# Shaping a nanobody against a Rhodoferax dehydratase

A tryptophan on a surface loop is the landmark of this site on 3-hydroxylacyl-ACP dehydratase from Rhodoferax. Our binder is a 122-residue nanobody, and each mutant carries one substitution in the best design so far. All structures and outcomes here are computed, and none has been tested experimentally.

Target: MTIDRAWIQRHIPHQGTMCLLEVVKQWDDTSIQCLAHNHVALDNPLRNTHGLPISAGIEYAAQAMAVHGALLAPVDQLPEVGYLTSVRNVQWWTPRLDNVGAEITIQATRISGNEVSLLYEFSVLCHERLLLRGRAGVMVKPPASPQNLLAPLA

Starting nanobody: QVQLQESGGGLVQAGGSLRLSCAVSGSSVSSNLMGWYRQAPGKQREFVASIFGLLGPAYRDSVKGRFTISRDNAKNTVYLQMNSLKPEDTAVYYCNAIDFGGEEGGTEQDYWGQGTQVTVSS

Folding the sequences together gives this model.
């Protein structure tokens, strides 16, 4: 089964240009690899006057973690949305994502956790070029209300 | 130089409300992981709430439904609306920014405000 953009939009709350991931290339119980192409798009919602900053890569990673949670969830359950609680040990090798190439790869691997919180390592690459890596803490319990999942920016 | 300035703390009766503000200079709240932490005397600093990018905010379980984090990108300011306050919410509240604007090959920079005291009387 192909885990494409249509599937992703049904299982995480991000729609339209807010959905950053194009397809899940592969995944297992601990890891996920996704592809994206919209880092070069002028309508990317994370873009600023200087292009798409490398910090946008963390959003790509967070969405990949959310998709991973949805893939691991029981089939009759609403997707669990991961709440990003921390980001640490972040390193980057380019200031921008919009000029690195036509396709980026997002990888995320669970390295520890329990029923309520998980720790992932993540990376963003173009081909074999590592652009960004870090660790993210994610809260996995369902939110108290749908508004917490879709809170508007500002 | 990145600077975070908290305001809005004070003394309030249980059940009351306060809104904390964190004005940021030298960095953009829209590209940072912004958070609120609190520390009561003799206790470890603990997470309260965070907001990042397009994601919904995260909250400590004990404050869900009572506290709301938000940001105003135009004012470069983050807020914590605290409703239905309880004596156990008494603490110094700190604004935190994790900034990713450093040099290539660098790492994230972690910035903290000076804190604002919140005291909830029973």
């Amino acid at each position: 089964m192909t885990i494409d953009r249509a599937w992703i939009q049904r299982h995480i709350p991000h729609q339209g240009t807010m959905c950053l991931l194009e397809v899940v290339k592969q995944w297992d119980d601990t890891s996920i690899q996704c592809l994206a192409h919209n880092h070069v798009a002028l309508d990317n919602p994370l873009r600023n006057t200087h292009g798409l900053p490398i910090s946008a890569g963390i959003e790509y990673a967070a969405q990949a973690m959310a998709v991973h949670g949805a893939l691991l969830a029981p089939v009759d359950q609403l997707p669990e949305v991961g709440y990003l609680t921390s980001v640490r040990n972040v390193q980057w090798w380019t200031p921008r994502l919009d000029n690195v190439g036509a396709e980026i790869t997002i990888q995320a691997t669970r390295i520890s956790g329990n029923e309520v919180s998980l720790l992932y390592e993540f990376s963003v690459l173009c081909h074999e070029r590592l652009l960004l890596r870090g660790r993210a803490g994610v809260m996995v319990k369902p939110p108290a209300s749908p508004q917490n999942l879709l809170a508007p920016l500002a | 130089q990145v600077q975070l300035q908290e305001s809005g703390g004070g003394l309030v009766q249980a059940g009351g409300s306060l809104r904390l503000s964190c004005a940021v200079s030298g960095s953009s709240v829209s590209s940072n992981l912004m958070g609120w932490y609190r520390q009561a005397p003799g206790k470890q600093r603990e997470f309260v709430a965070s907001i990042f990018g397009l994601l919904g905010p995260a909250y400590r379980d004990s404050v869900k439904g009572r506290f709301t984090i938000s940001r105003d990108n135009a004012k470069n300011t983050v807020y914590l609306q605290m409703n239905s306050l309880k004596p156990e919410d008494t603490a110094v509240y700190y604004c935190n920014a994790i900034d990713f604007g450093g040099e290539e090959g660098g790492t994230e920079q972690d910035y903290w405000g000076q804190g604002t005291q919140v005291t909830v009387s029973s």

Numbering runs sequentially along each chain, without an antibody scheme. At the outset, the binder's CDR3 runs along the target's Trp92 loop, CDR2 lies against the helix bearing Glu59 and the strand bearing Tyr83, and CDR1 touches that strand farther along.

## 1. Proline in place of Leu33

Would the mutant with proline in place of Leu33, in CDR1, bind the target better or worse than the starting nanobody?

Prediction: Far worse. Leucine rests on the target's Ser86 and Val87, whereas the mutant has no reliable docking position. Proline shortens the side chain and constrains the backbone, and either could disturb the fit.

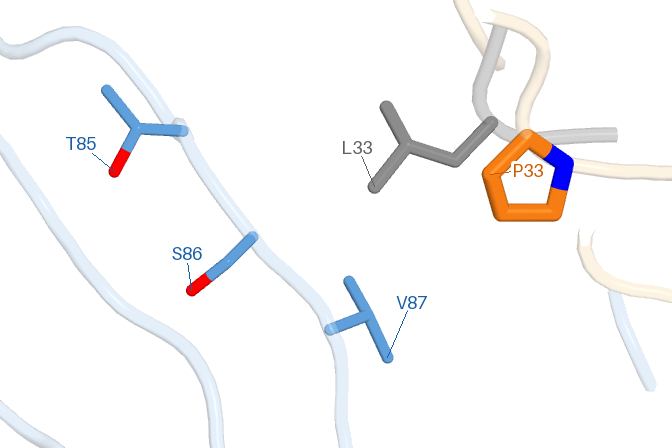
Proline in place of Leu33 near Thr85, Ser86 and Val87, with the old side chain gray, the new one orange and target residues blue. These views use one predicted model apiece and draw its polar contacts as dashes; the discussion ignores those that don't recur across predictions.

## 2. Leucine in place of Thr107

Is the mutant with leucine in place of Thr107, in CDR3, likely to gain or lose affinity?

Prediction: Likely to lose it. Threonine hydrogen-bonds to the backbone of the target's Val90. Leucine has no hydroxyl to do so, which may be why the mutant cannot be placed with confidence.

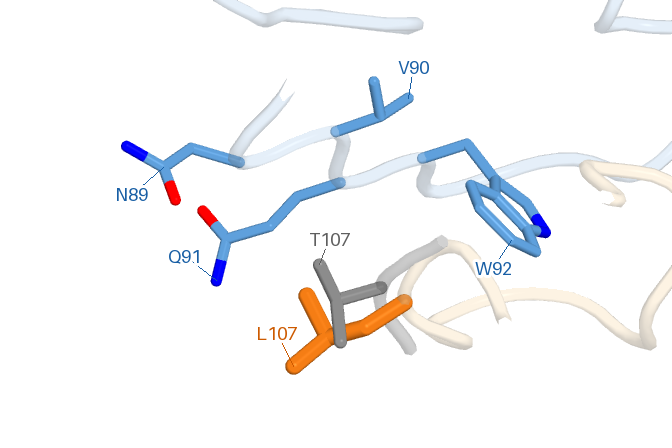
Leucine in place of Thr107 near the target's Asn89, Val90, Gln91 and Trp92.

## 3. Leucine in place of Gly56

What does leucine in place of Gly56, in CDR2, do to the bound state?

Prediction: It stabilises it. Glycine only grazes the target's Tyr83 and Ala151, while leucine lies against Tyr83. The gain may come from that contact or simply from replacing a flexible glycine. The substitution is carried forward.

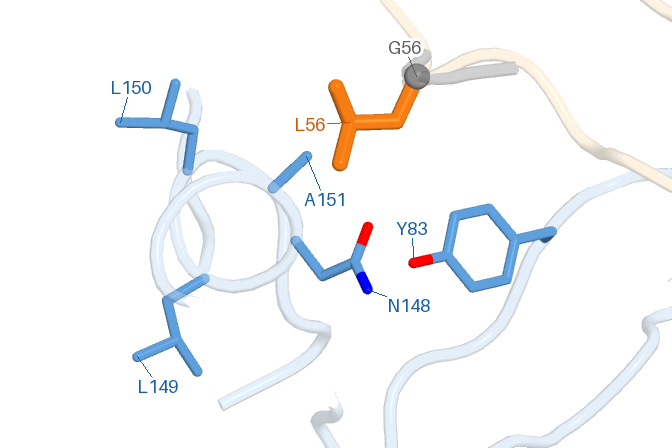
Leucine in place of Gly56 near the target's Tyr83 and Ala151.

## 4. Threonine in place of Leu33

Would the mutant with threonine in place of Leu33 bind better or worse than the best design so far?

Prediction: Far worse. Leucine's packing on the target's Ser86 and Val87 again gives way to an uncertain pose. Since threonine and proline both fare badly, leucine's size and shape probably matter, whether for touching the target or supporting the binder's own loops.

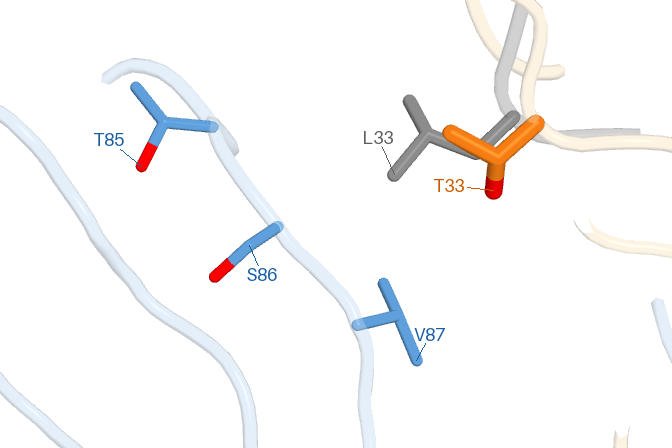
Threonine in place of Leu33 near the target's Thr85, Ser86 and Val87.

## 5. Phenylalanine in place of Gly106

Should we expect phenylalanine in place of Gly106, in CDR3, to raise or lower affinity?

Prediction: To lower it sharply. Glycine forms a backbone-to-backbone hydrogen bond with the target's Trp92, and no dependable pose emerges for the mutant. So close an approach may leave no room for a ring, or require a bend that glycine adopts most easily.

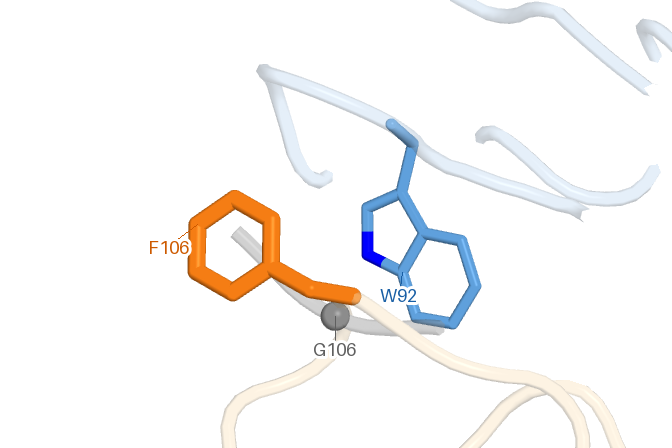
Phenylalanine in place of Gly106 near the target's Trp92.

## 6. Glutamate in place of Leu56

How does glutamate in place of the newly added Leu56 affect the bound state?

Prediction: It is essentially unaltered. Glutamate gives up leucine's packing and only brushes the target's Pro13 and Tyr83. Meanwhile, the binder's Phe47 meets the target's Met139, and its Ile98 meets Arg88. These contacts may compensate, or losing glycine may be what counts at this position. Leucine stays.

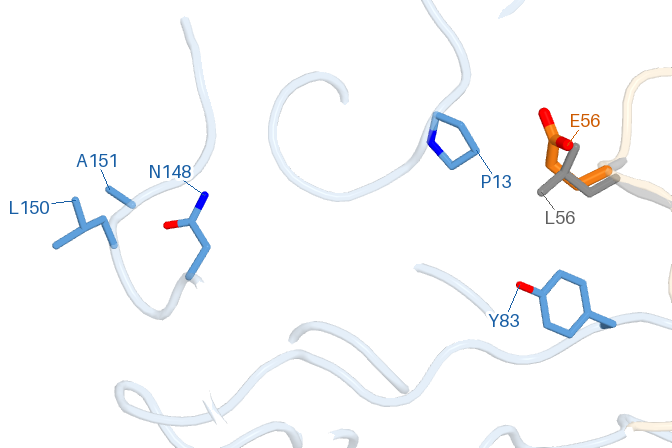
Glutamate in place of Leu56 near the target's Pro13 and Tyr83.

## 7. Asparagine in place of Phe100

With asparagine in place of Phe100, in CDR3, would the nanobody bind its target better or worse?

Prediction: Worse. The ring spans the target's Ser55, Ile58, Val87, Val90 and Trp92, of which asparagine keeps only Ile58 and Val90. The binder's Ile98 picks up Val87, but its Gly105 loses a backbone bond to Trp92. A small polar group seems a poor filling for this largely hydrophobic patch.

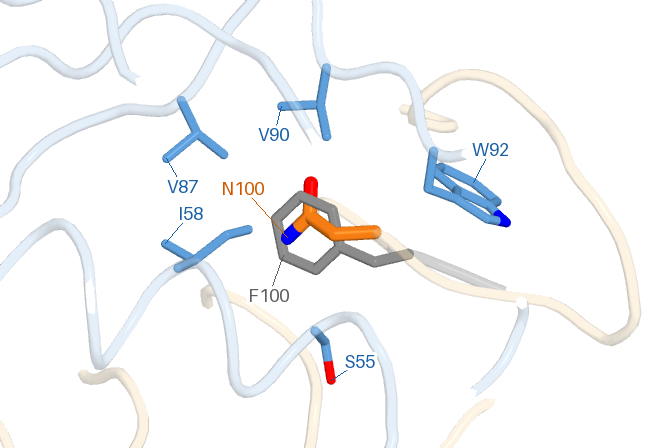
Asparagine in place of Phe100 among the target's Ser55, Ile58, Val87, Val90 and Trp92.

## 8. Leucine in place of Ala58

Is affinity likely to rise or fall with leucine in place of Ala58, in CDR2?

Prediction: Likely to rise. Alanine touches the target's Tyr83, and the longer leucine reaches Thr85 as well. Elsewhere, the binder's Leu33 leaves Ser86 and Val87, and its Ser50 loses a hydrogen bond to the Leu84 backbone. Better coverage of the target strand apparently outweighs these losses, and the substitution is kept.

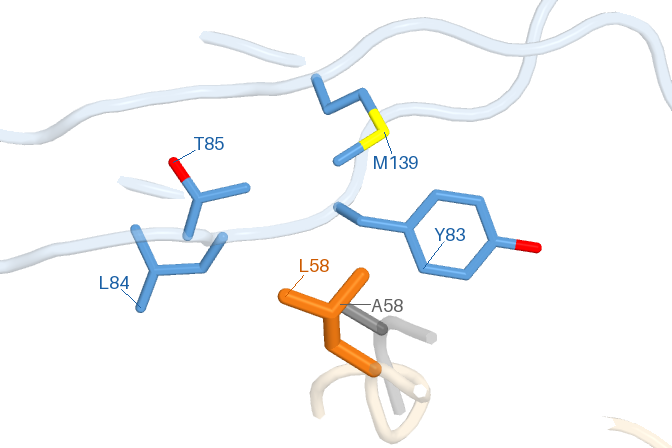
Leucine in place of Ala58 near the target's Tyr83, Leu84, Thr85 and Met139.

## 9. Isoleucine in place of Phe52

How would you characterise the effect of isoleucine in place of Phe52, in CDR2?

Prediction: The bound state is greatly destabilised. Phenylalanine bridges the target's Ile58 and Leu84, while isoleucine reaches only Ile58. The binder's Leu54 also loses its backbone bond to the target's His14, and CDR3 trades some contacts. Both side chains are hydrophobic, so the ring's size and flatness probably matter.

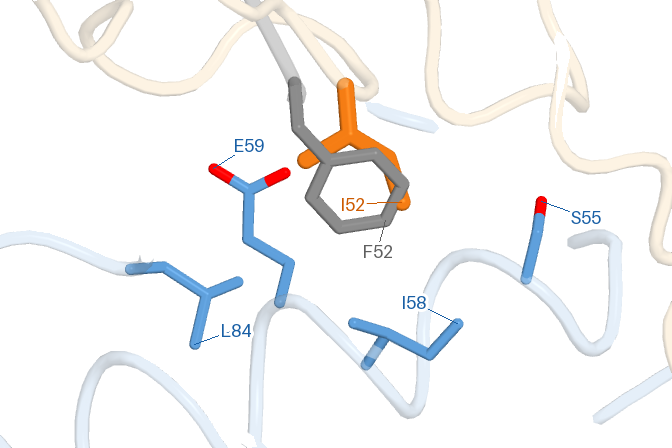
Isoleucine in place of Phe52 near the target's Ile58 and Leu84.

## 10. Valine in place of Phe100

Would the mutant with valine in place of Phe100 bind better or worse than the best design so far?

Prediction: Worse. Valine retains the target's Ser55, Ile58 and Val90 but misses Val87. CDR3 gains contacts from Asn89 to Gln91 of the target, while the binder's Ser31 loses its backbone bond to Ser55. Taken with asparagine, this suggests that the patch needs bulk and that hydrophobicity alone is insufficient.

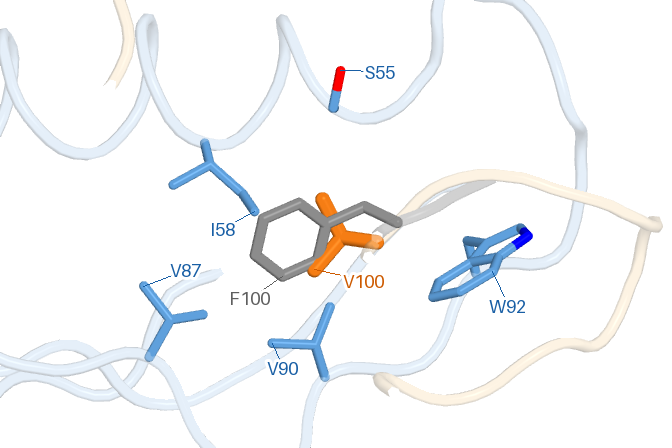
Valine in place of Phe100 among the target's Ser55, Ile58, Val87 and Val90.

## 11. Isoleucine in place of Ser31

Is the mutant with isoleucine in place of Ser31, in CDR1, likely to gain or lose affinity?

Prediction: Likely to lose a great deal. The backbone bond to the target's Ser55 survives, and isoleucine adds packing on Leu46, Pro53, Ser55 and Ala56. The binder's Glu104 also gains the target's Pro95. These added contacts do not explain the loss.

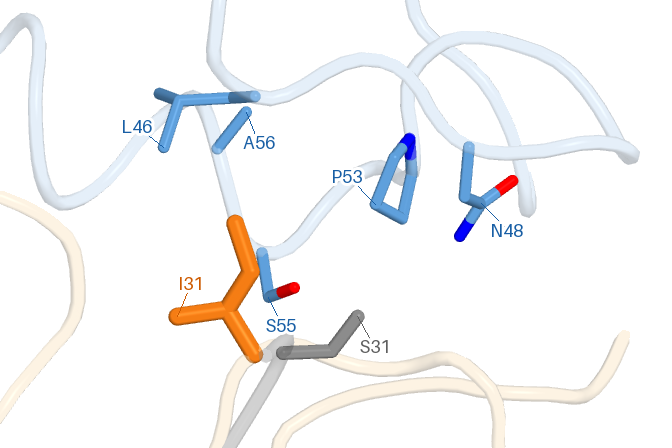
Isoleucine in place of Ser31 near the target's Leu46, Pro53, Ser55 and Ala56.

## 12. Serine in place of Gly105

What happens to the bound state with serine in place of Gly105, in CDR3?

Prediction: It stays about the same. Glycine now only skims the target's Trp92 and Trp93. Serine rests on Trp93, and the binder's Glu104 gains Pro95. There seems to be room for a small side chain but little reward, so glycine remains.

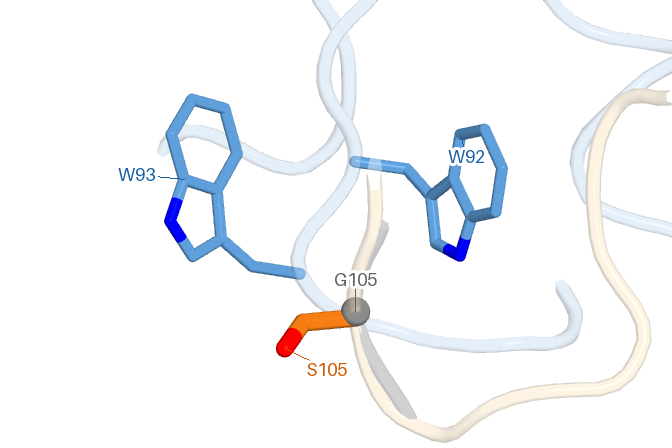
Serine in place of Gly105 near the target's Trp92 and Trp93.

## 13. Histidine in place of Leu55

With histidine in place of Leu55, in CDR2, would the mutant hold the target more or less tightly than the best design so far?

Prediction: Neither; about the same. Leucine packs against the target's Glu59, Ala62 and Leu84. Histidine keeps Ala62, drops Leu84 and hydrogen-bonds to Glu59, while the binder's Leu54 gains the target's Leu20. Polar bonding and packing appear to trade evenly here, and leucine is retained.

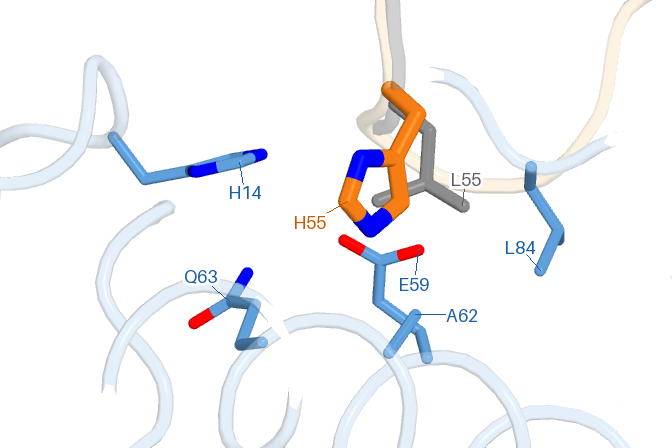
Histidine in place of Leu55 near the target's Glu59, Ala62 and Leu84.

## 14. Lysine in place of Leu54

Should affinity rise or fall with lysine in place of Leu54, in CDR2?

Prediction: It should fall steeply. Like leucine, lysine touches the target's Met18, Pro45 and Leu46 and bonds through its backbone to Glu59. However, it loses the packing on Glu59 and the backbone bond to His14, and the binder's Ser31 loses its bond to Ser55. Placing a charge among hydrophobic residues is probably costly, even though the binder's Lys64 no longer sits near the like-charged Lys141 of the target.

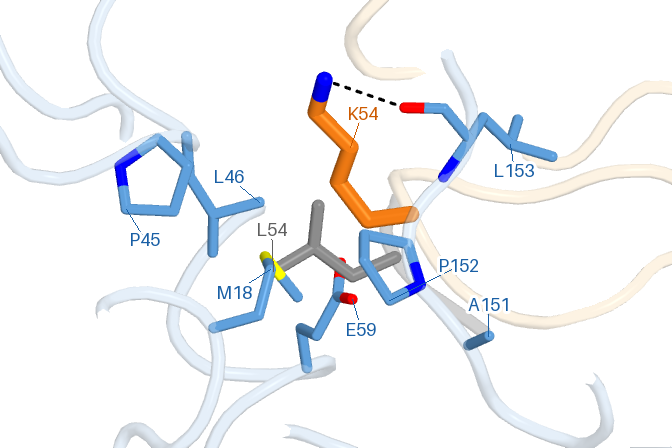
Lysine in place of Leu54 near the target's Met18, Pro45, Leu46 and Glu59.

## 15. Tyrosine in place of Gly53

How does tyrosine in place of Gly53, in CDR2, affect the bound state?

Prediction: It is stabilised. Glycine scarcely reaches the target's Leu46 and Glu59. Tyrosine packs against both, plus Ser55 and Ala56, and hydrogen-bonds to Ser55 and the Ala56 backbone. The binder's Ser31 gains the target's Pro53, although its Phe52 loses Leu84 and its Leu54 loses Pro45. A ring with a polar tip seems well suited to this space, and it is carried forward.

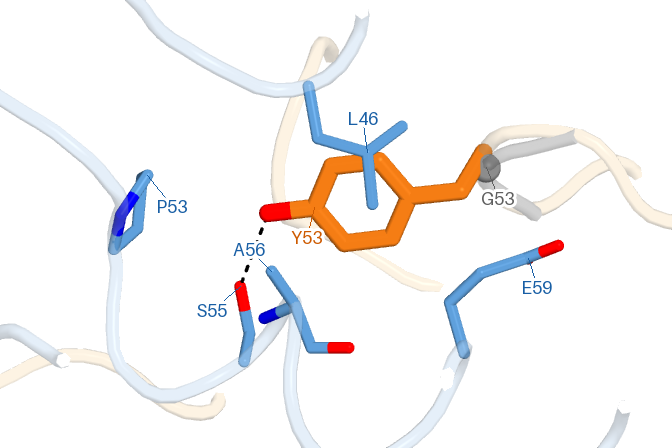
Tyrosine in place of Gly53 near the target's Leu46, Ser55, Ala56 and Glu59.

## 16. Isoleucine in place of Pro57

Would the mutant with isoleucine in place of Pro57, in CDR2, bind better or worse than the best design so far?

Prediction: Far worse. Proline makes only glancing contact with the target's Tyr83, and isoleucine makes no lasting contact, while CDR3 gains some from Asn89 to Gln91. The contacts offer little explanation, but proline may hold CDR2 in shape.

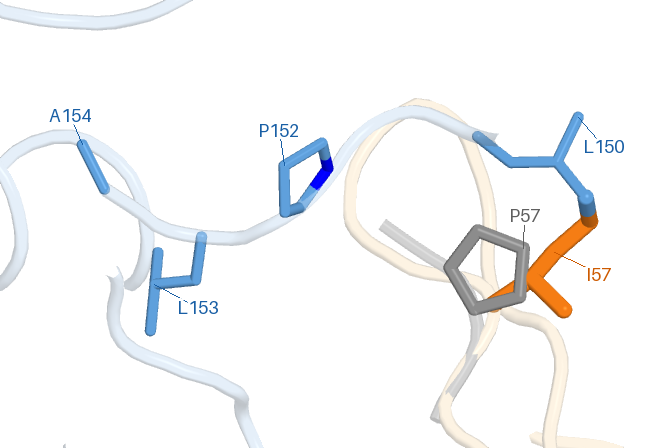
Isoleucine in place of Pro57 near the target's Leu150, Pro152, Leu153 and Ala154.

## What this target wants

The best design overall carries Tyr53, Leu56 and Leu58, all in CDR2. It is predicted to bind far better than the starting nanobody, with a confidently modelled interface.

Final nanobody: QVQLQESGGGLVQAGGSLRLSCAVSGSSVSSNLMGWYRQAPGKQREFVASIFYLLLPLYRDSVKGRFTISRDNAKNTVYLQMNSLKPEDTAVYYCNAIDFGGEEGGTEQDYWGQGTQVTVSS

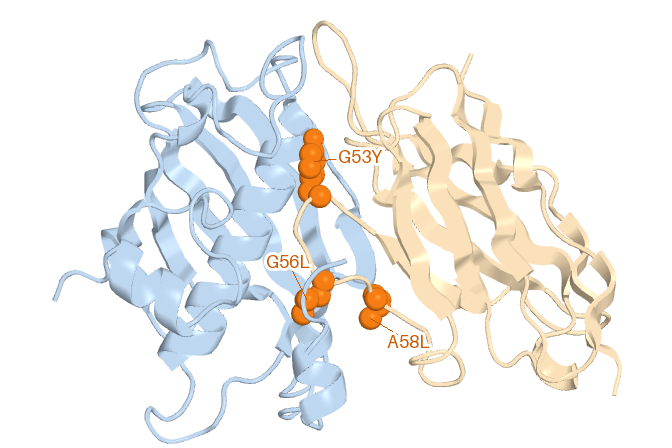
The final complex, with the target pale blue, the binder pale orange and side chains that differ from the start shown as orange spheres.

The predictions favor aromatic side chains around the target's helix: the binder's Phe52 on Ile58, Tyr53 against Ser55, Ala56 and Glu59, and Phe100 across Ile58, Val87 and Val90. They also favor hydrophobic Leu54 beside the target's Met18 and Leu46, and Leu58 over Tyr83 and Thr85. Binder position 55 accepts leucine or histidine, 56 leucine or glutamate, and 105 glycine or serine.

CDR3 holds the target's loop largely through hydrogen bonds to its backbone, and the predictions favor keeping glycine at 106 and threonine at 107. The binder's Asp61 and Asp110 form modelled salt bridges with the target's Lys141 and Arg88, respectively, though no mutant tests them.

The changes to avoid, by these predictions, are shrinking the binder's Phe52 or Phe100, putting lysine at 54 and adding bulk at 31 or 106. Leu33 and Pro57 are also best left alone, even though neither makes a firm target contact in the final model.